# Reading a nanobody interface: the Listeria-type EsaC analog

The target is a small protein from Bacillota, the EsaC protein analog (Listeria type 3). The sequence shown may be one domain of it.

Target sequence: MSKLLPIGSVVQLKNGQVKIMIINRYPLYDNKGEIGYLDYSGCVYPFGMTDNQACFFNNEDIEKVWFEGYIDESEEEMQVTIEDELSQIPYPKYSLADL

The binder is a 126-residue nanobody (VHH). Numbering runs sequentially along each chain and follows no antibody scheme.

Starting nanobody: QVQLVESGGGLVQAGDSLRLSCAASGRTGSYYMMGWFRQALGKEREFVAVIIWNVGIPYYTDSVKGRFTISRDNAKNTVYLQMNSLKPEDTAVYYCARIFFFNVSRPLLPKAGLYWGQGTQVTVSS

The predicted pose of the binder on its target:
Amino acid sequence: MSKLLPIGSVVQLKNGQVKIMIINRYPLYDNKGEIGYLDYSGCVYPFGMTDNQACFFNNEDIEKVWFEGYIDESEEEMQVTIEDELSQIPYPKYSLADL
Amino acid sequence: QVQLVESGGGLVQAGDSLRLSCAASGRTGSYYMMGWFRQALGKEREFVAVIIWNVGIPYYTDSVKGRFTISRDNAKNTVYLQMNSLKPEDTAVYYCARIFFFNVSRPLLPKAGLYWGQGTQVTVSS
């Protein structure tokens, strides 16, 4: 199962109390010069993005989906593009534990 | 798979203009960014311009703003870089890229491309 949640989804992470709104899929993370990626980045709901601080996480880190974001043809096309191009990504995927 | 082929580079005098083209083939879709990056001898690759394909909204690095224009032709799957008032500092290999990683900081933009062309040399002599 490789389908990502749409942007605008509101989730809660395992062992967390904070709601996070997903803003990006497959963000890059610079770990002291070693570039990797994760499934999502988001901001604290309902406050929004502050000081360009983002929360990074993967599908397996999600405890609960409070709200699934808007899905239209553009989102469906983007999901196909993402899945088609996954094998071409030249960076390692990070887990939350790696950060 | 997407393949990108740049063209339009060359040797020109300071103050001249050049127009670069980047033709994309393969499965491209509608919801992505295309961009131009450049690498001068002995320097790291840097962001020049990107365009959001489906709406045509461009973004430029400060040193080219007002001189360079990025545009696209949806029917030809081609992105262009019109370079006016060229300076010796613009001398570089220019690369076209299709951006996969969105919402990255400026230092990470040169690493956000998934497909890259082979590059086209632009040389601006004084």
């Amino acid at each position: 199962m490789s389908k990502l949640l749409p942007i605008g989804s509101v989730v809660q992470l395992k062992n967390g109390q904070v709601k996070i709104m997903i803003i990006n899929r497959y963000p890059l993370y610079d770990n002291k010069g070693e570039i990797g990626y994760l499934d999502y980045s988001g901001c604290v709901y309902p406050f929004g993005m502050t000081d360009n601080q983002a929360c990074f996480f993967n599908n397996e880190d999600i405890e609960k989906v409070w709200f699934e974001g808007y899905i239209d043809e553009s989102e469906e096309e983007m999901q196909v593009t993402i899945e088609d191009e996954l094998s071409q990504i030249p960076y390692p995927k990070y887990s939350l534990a790696d950060l | 798979q997407v393949q990108l082929v740049e063209s339009g580079g060359g040797l020109v005098q300071a103050g001249d203009s050049l127009r670069l083209s980047c033709a994309a083939s393969g499965r491209t879709g509608s919801y992505y960014m295309m961009g131009w990056f450049r690498q001068a001898l002995g320097k790291e690759r840097e962001f020049v311009a990107v365009i959001i394909w489906n709406v045509g909204i461009p973004y430029y690095t400060d040193s080219v703003k007002g001189r360079f224009t990025i545009s696209r032709d949806n029917a030809k799957n081609t992105v262009y870089l019109q370079m006016n008032s060229l300076k010796p500092e613009d001398t570089a290999v220019y690369y076209c890229a299709r951006i996969f990683f969105f919402n990255v900081s400026r230092p990470l933009l040169p690493k956000a491309g998934l497909y890259w062309g082979q590059g086209t040399q632009v040389t601006v002599s004084s």

The target site combines an acidic helical stretch (S74 to Q88, including E77, M78, I82, D84 and E85) with largely hydrophobic strands and loops (Y26, L28, I35, Y37, I89 and Y91). The nanobody's CDR1 lies along the helical stretch, while CDR3 reaches both regions.

All structures and changes in binding described here are computed predictions, unconfirmed by measurement. Each variant is made from, and compared with, the best design so far, called the current lead.

## 1. Y31T/F100P/L108T

The variant Y31T/F100P/L108T is expected to hurt binding. In the starting nanobody, Y31 rests on target S74 and E77, F100 on target Y26, I82, E85 and I89, and L108 on target D30. The variant cannot be placed reliably on the target. All three replacements are smaller, and proline also constrains the backbone, so lost packing is a plausible cause.

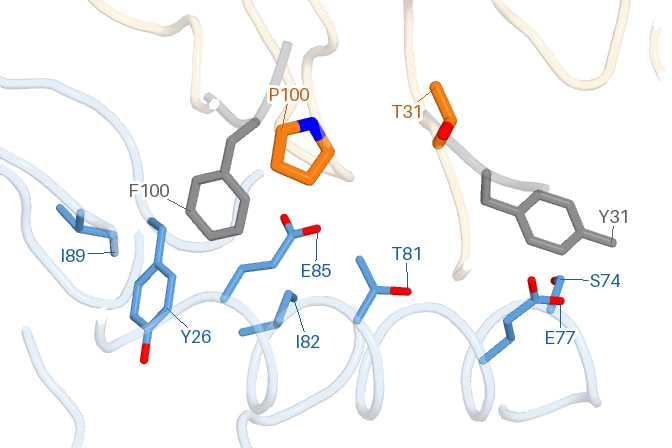
Y31T and F100P overlaid on the lead's pose near target Y26, E77, I82 and I89, with old side chains gray, new ones orange and target residues blue. Dashes in these pictures mark polar contacts in a single prediction; the text counts only contacts that most of the models share.

## 2. F101W/L114R

F101W/L114R is also expected to hurt. Binder F101 lies against target L28, Y37, I89 and Y91, and binder L114 against target E85, Q88 and I89. No dependable pose emerges. Tryptophan may be too bulky, or arginine may replace leucine's packing poorly despite the nearby acid.

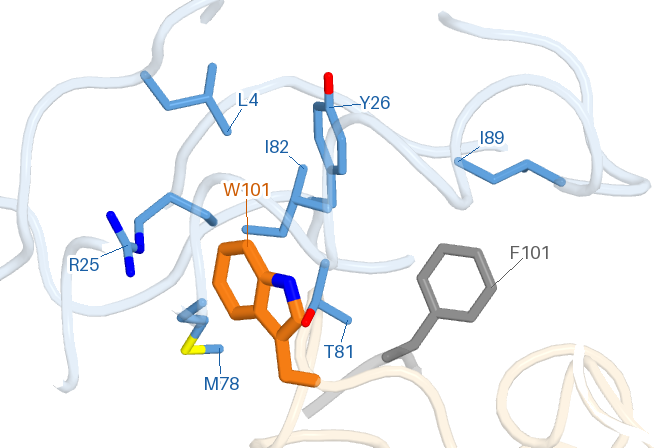
F101W overlaid on the lead's pose near target Y26, M78, I82 and I89.

## 3. Y31H/F101L/L108F

With Y31H/F101L/L108F, the expected effect is to hurt binding. The changes shrink the binder ring beside target S74 and E77, remove the ring at target L28 and Y91, and add one near target D30. The complex becomes uncertain, and no single change can be blamed.

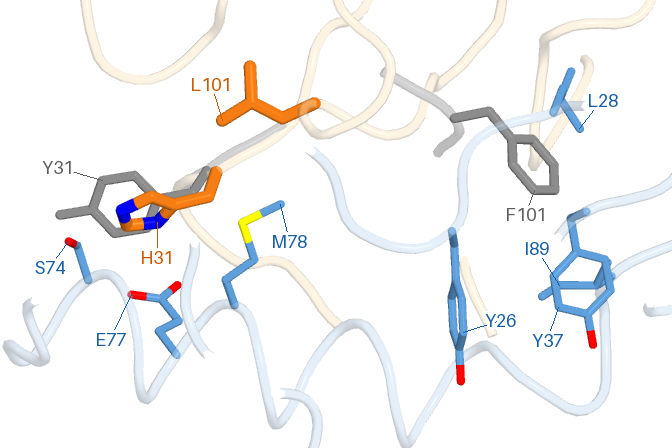
F101L and Y31H overlaid on the lead's pose near target L28, Y37, S74 and E77.

## 4. R27I/S30T/Y115R

R27I/S30T/Y115R is expected to hurt. In the lead, R27 forms a salt bridge with target D84, S30 makes a backbone hydrogen bond to target E77, and Y115 grazes target E85 and Q88. The variant has no reliable placement. Isoleucine cannot pair with D84, and a new arginine elsewhere apparently does not compensate.

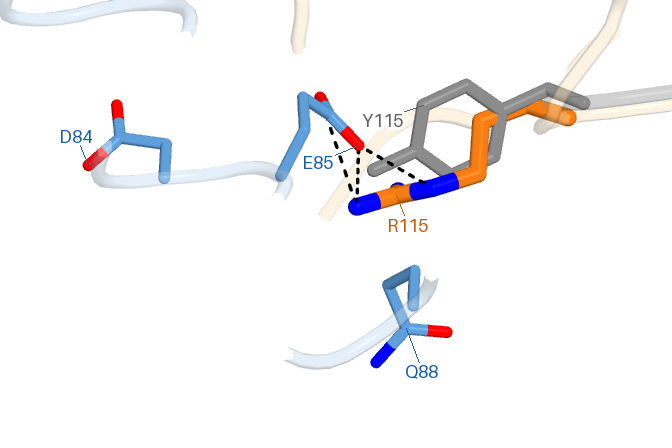
Y115R beside target D84, E85 and Q88.

## 5. S30N/F102Y

S30N/F102Y is expected to help, and it becomes the current lead. Binder N30 keeps the backbone hydrogen bond to target E77 and adds side-chain bonding to it. Binder Y102 covers target M78, as phenylalanine did.

Elsewhere, binder Y115 gains a hydrogen bond to target Q88, while packing is lost between binder R27, F100 and F101 and target D84, Y26 and Y37, respectively. Better polar pairing may outweigh those losses, but the credit belongs to the two changes together.

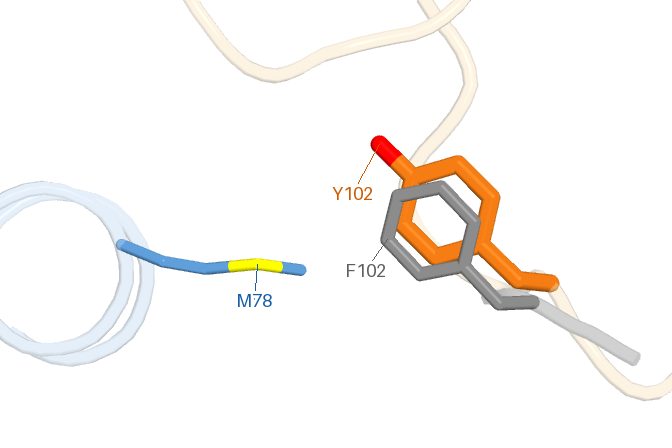
F102Y beside target M78.

## 6. R27L/L114S

R27L/L114S is expected to hurt greatly. Leucine removes the charge that binder R27 offers target D84, and serine gives up much of the surface that binder L114 lays against target E85 and Q88. Either loss could explain why no convincing pose is found.

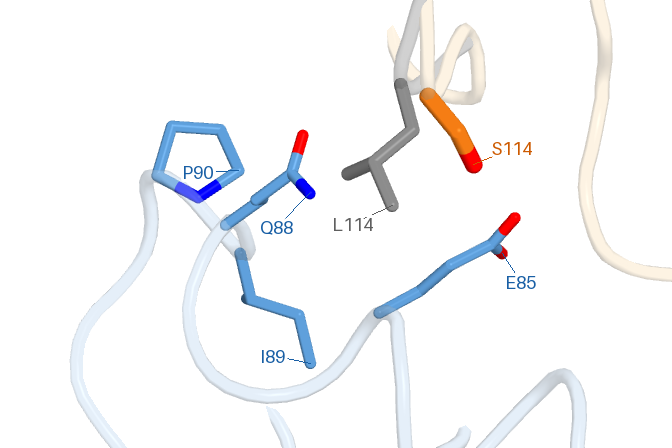
L114S overlaid on the lead's pose near target E85, Q88, I89 and P90.

## 7. I99L

The single change I99L is expected to help and is carried forward. Neither residue touches the target consistently, so contacts do not explain the gain. Position 99 sits between the binder's contact residues R98 and F100, and leucine might help the loop present them.

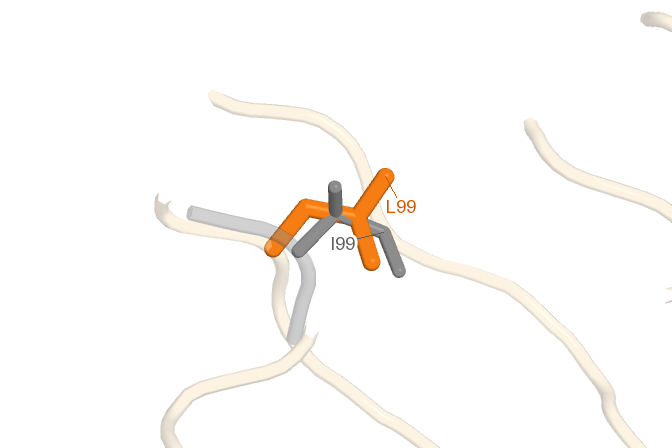
I99L, with no target residue close enough to be drawn.

## 8. V104L

On this lead, V104L is expected to hurt greatly. Binder V104 packs against target L28, whereas leucine finds no lasting contact. The pose shifts, binder F100 leaves target E85, and binder F101 leaves target L28 and Y91. In this version of the loop, the longer side chain seems to unsettle the aromatic contacts.

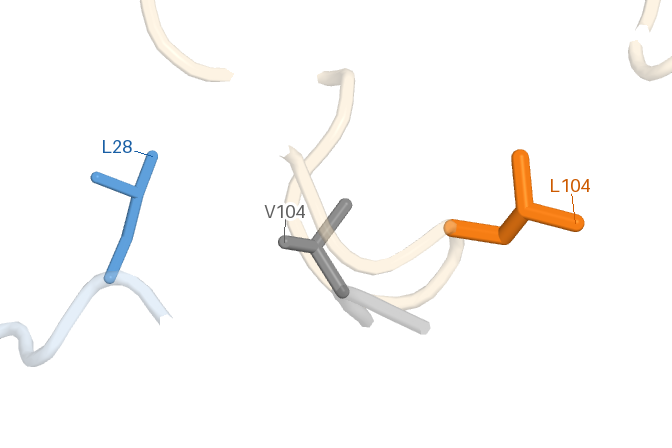
V104L beside target L28.

## 9. N103Q/L108I/Y115N

N103Q/L108I/Y115N is expected to hurt binding severely. In the lead, N103 lies against target N24 and L108 against target D30, while Y115 both packs on and hydrogen bonds to target E85 and Q88. The variant's position is unresolved. Asparagine lacks tyrosine's reach and flat surface, a likely cost, though the two subtler changes may contribute.

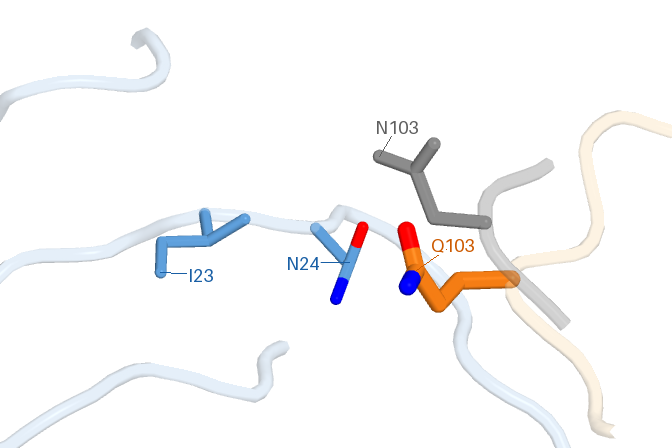
N103Q beside target I23 and N24.

## 10. V104T

V104T is expected to hurt by a wide margin. Threonine resembles valine in shape but swaps a methyl for a hydroxyl, and the contact with target L28 disappears. Binder F100 also loses target I82 and E85, and binder F101 loses target Y91. As with leucine in this lead, the damage spreads to the aromatics, suggesting that position 104 influences how the whole loop sits.

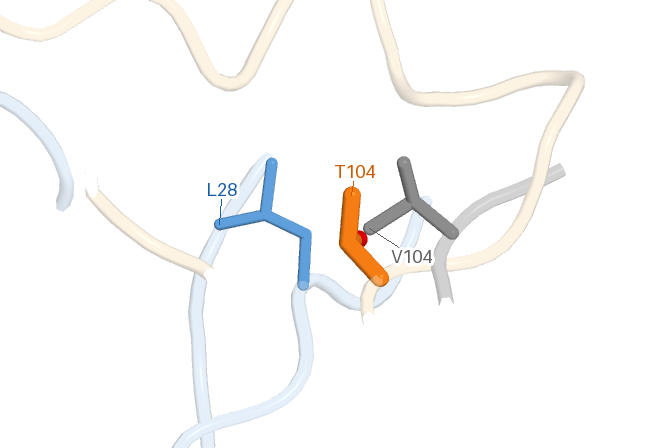
V104T beside target L28.

## 11. F101I

F101I is expected to hurt. The binder's phenylalanine spans target L28, I89 and Y91, but isoleucine meets target M78 instead. Binder N30 loses its backbone bond to target E77, K111 its packing on target I35, and Y115 its bond to target E85. Hydrophobicity alone seems insufficient here. Together with the tryptophan and leucine variants, this points to a preference for phenylalanine's size and shape.

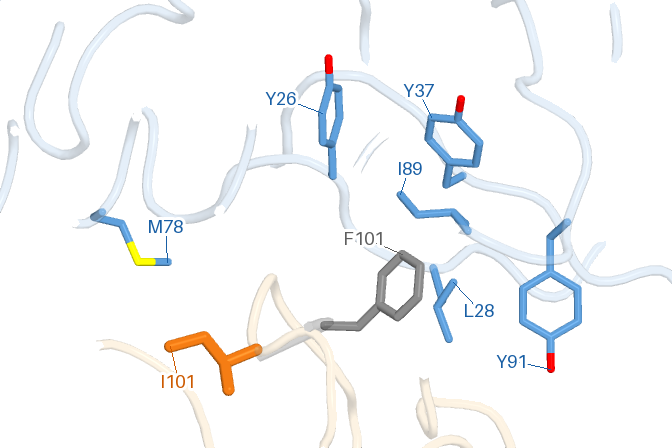
F101I among target Y26, L28, Y37, M78, I89 and Y91.

## 12. Y31D

Y31D alone is expected to hurt greatly. The binder's tyrosine rests on target S74 and E77, and with aspartate no trustworthy pose remains. Lost ring packing would also fit the earlier threonine and histidine variants, and aspartate probably adds repulsion from E77.

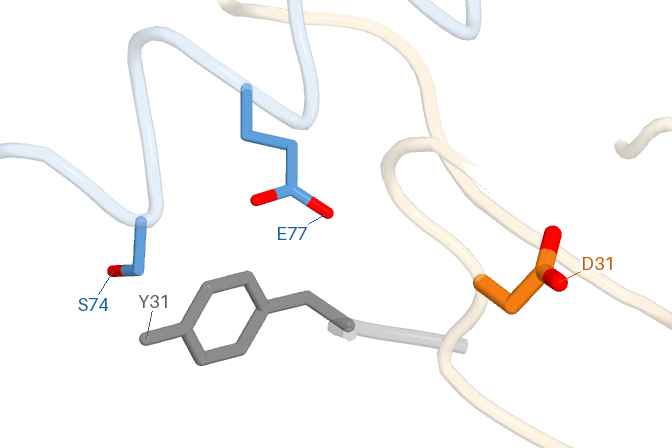
Y31D overlaid on the lead's pose near target S74 and E77.

## 13. P58A/Y102F/A112G

For P58A/Y102F/A112G, the expectation is that binding is badly hurt. Of these binder residues, only Y102 has a steady partner, target M78. The variant cannot be positioned with confidence. Removing proline from CDR2 and adding glycine to CDR3 may loosen the loops, but the lost hydroxyl could matter too.

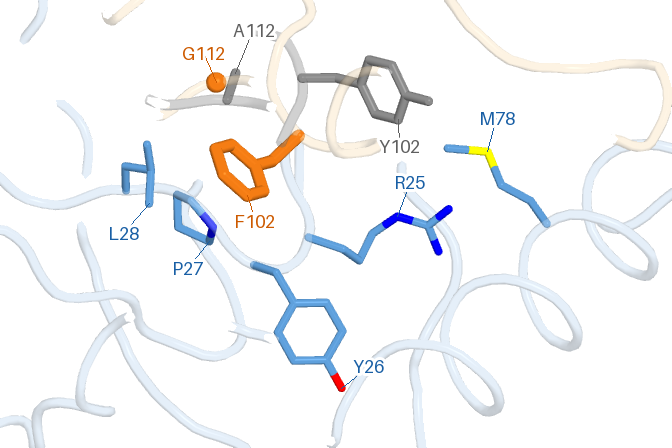
Y102F and A112G overlaid on the lead's pose near target Y26, P27, L28 and M78.

## 14. R98L/F100W/L114D

R98L/F100W/L114D is expected to hurt greatly. All three binder positions touch target E85, R98 through a salt bridge and the others through packing. The changes remove the positive partner, enlarge the ring beside target I82 and I89, and bring a negative charge near E85. Any of these could account for the lack of a credible complex.

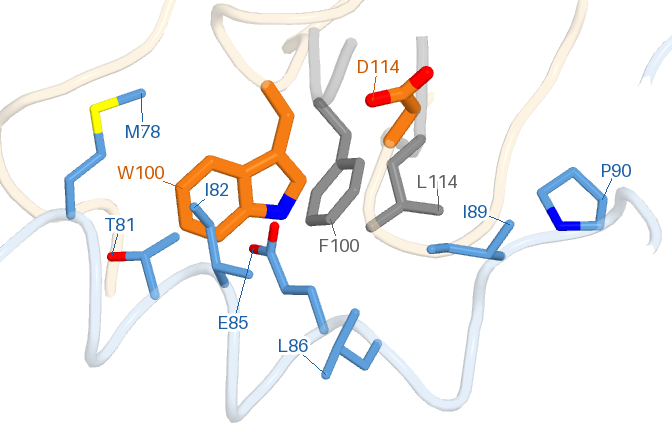
F100W and L114D overlaid on the lead's pose near target I82, E85, I89 and P90.

## 15. R98K/F100D/Y115F

R98K/F100D/Y115F is likewise expected to hurt greatly, and its pose is indeterminate. Lysine keeps the charge that pairs with target E85 but alters its geometry. Phenylalanine lacks the hydroxyl that binder Y115 offers target E85 and Q88. Aspartate at binder position 100 looks the most disruptive, putting charge against target I82 and I89, although it is not tested alone.

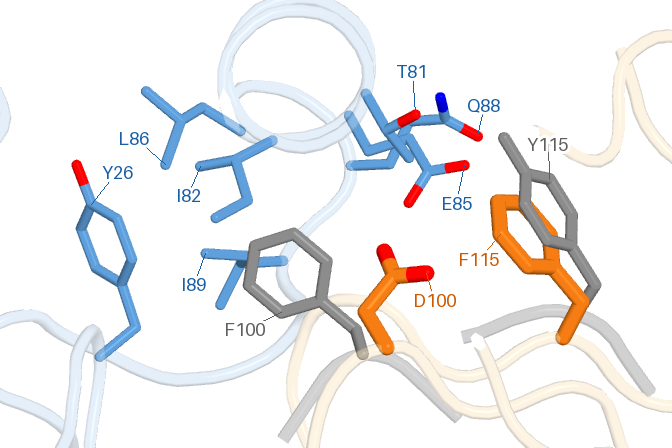
F100D and Y115F overlaid on the lead's pose near target Y26, I82, E85, Q88 and I89.

## 16. N30S/Y102F

N30S/Y102F, which restores two starting residues, is expected to hurt. Binder S30 keeps the backbone bond to target E77 and even adds side-chain bonding. Binder F102, however, leaves target M78 and only brushes target N24. This hints that tyrosine helps hold the ring on M78, though the two changes again come together.

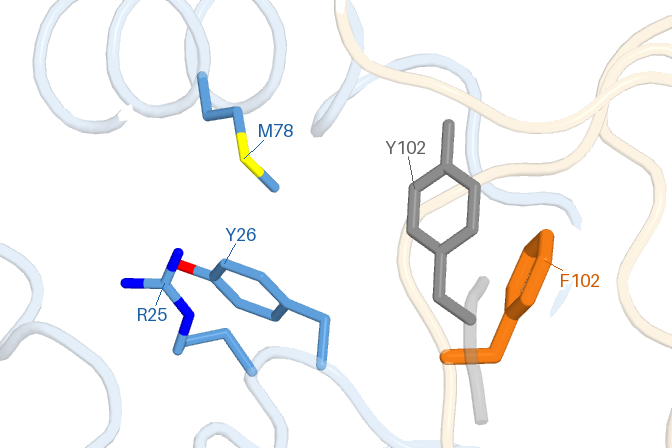
Y102F near target R25, Y26 and M78.

## 17. N30H/R106E/P107E

N30H/R106E/P107E is expected to help, making it the current lead. Binder H30 retains the backbone bond to target E77 and adds both side-chain bonding and packing. Binder Y31 gains a backbone bond to E77, and F101 regains target Y37, while K111 loses target I35.

Binder positions 106 and 107 make no steady contact before or after. The closer fit around E77 is an appealing explanation, but the glutamates may also act through loop shape or charge.

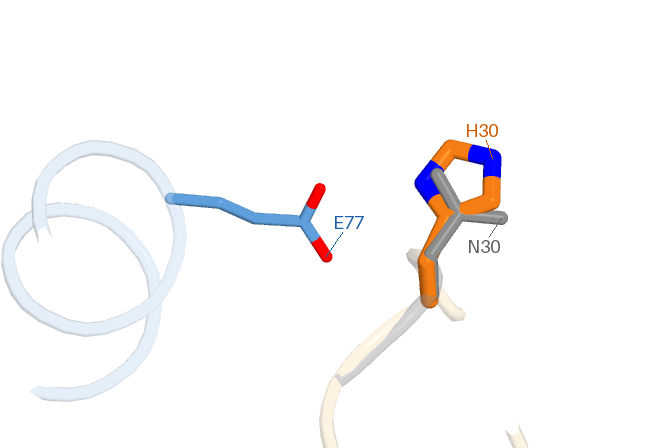
N30H beside target E77.

## 18. V104L

Made on the new lead, V104L is expected to help and is kept. Leucine again gives up valine's contact with target L28, but now binder L108 takes over that surface and binder K111 returns to target I35. Binder F101 loses target Y37.

The same change is expected to hurt greatly in variant 8, whose background differs only at binder positions 30, 106 and 107. The two nearby glutamates may let CDR3 accommodate leucine differently. A change's value depends on the sequence around it.

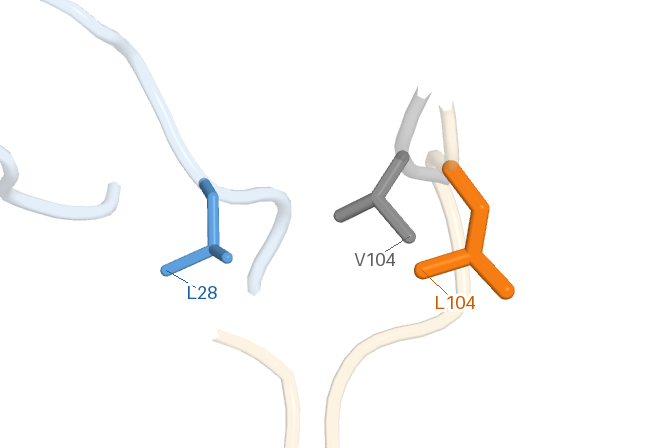
V104L beside target L28.

## 19. K111S

K111S is expected to hurt, so lysine stays. Serine preserves the backbone hydrogen bond to target Y91 but loses the packing on target I35. Binder Y31 also loses its backbone bond to target E77. Lysine's long hydrocarbon stem probably supplies useful nonpolar surface in this lead.

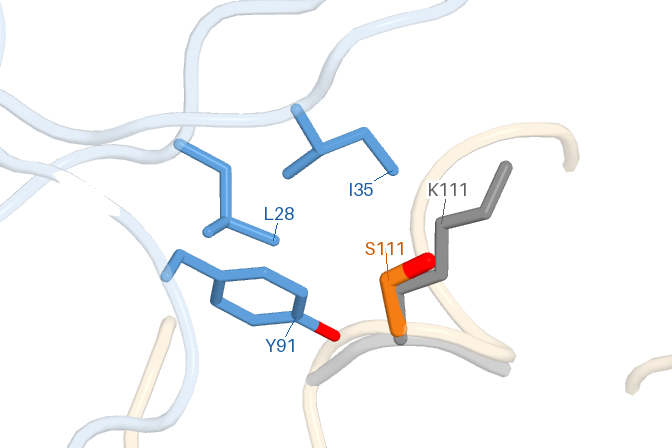
K111S near target L28, I35 and Y91.

## What this target asks of a binder

The best design overall is variant 18, which carries S30H/I99L/F102Y/V104L/R106E/P107E. It is predicted to bind far better than the starting nanobody, with a confidently modelled interface.

Final nanobody: QVQLVESGGGLVQAGDSLRLSCAASGRTGHYYMMGWFRQALGKEREFVAVIIWNVGIPYYTDSVKGRFTISRDNAKNTVYLQMNSLKPEDTAVYYCARLFFYNLSEELLPKAGLYWGQGTQVTVSS

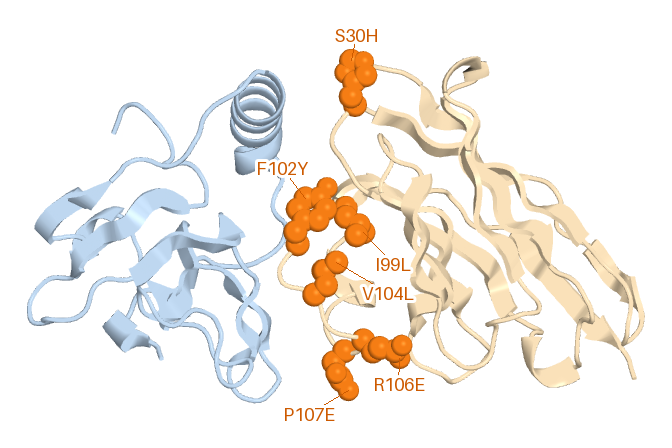
The final complex, with the target pale blue, the binder pale orange and side chains that differ from the start as orange spheres.

On the hydrophobic surface, the predictions favor binder F100 against target Y26, I82 and I89, F101 against target L28, I89 and Y91, and Y102 on target M78. Binder L108 and K111 extend this cover to target L28 and I35, while N103 packs on target N24 and P27 and bonds to the L28 backbone.

Along the acidic stretch, they favor positive charges, hydrogen-bond donors and broad packing surfaces. Binder R27 and R98 pair with target D84 and E85, H30 and Y31 engage target E77, and L114 and Y115 meet target E85 and Q88. Among the binder's contact residues, Y31, F101 and K111 have support from single changes, while the case for the others rests on combined changes.

The predictions argue against acids facing the target's acidic or hydrophobic residues, against resizing the binder's rings at 31, 100 and 101, and against trimming long side chains that pack. Binder positions without steady contact also matter: leucine is favored at 99, and at 104 only in the background containing H30, E106 and E107.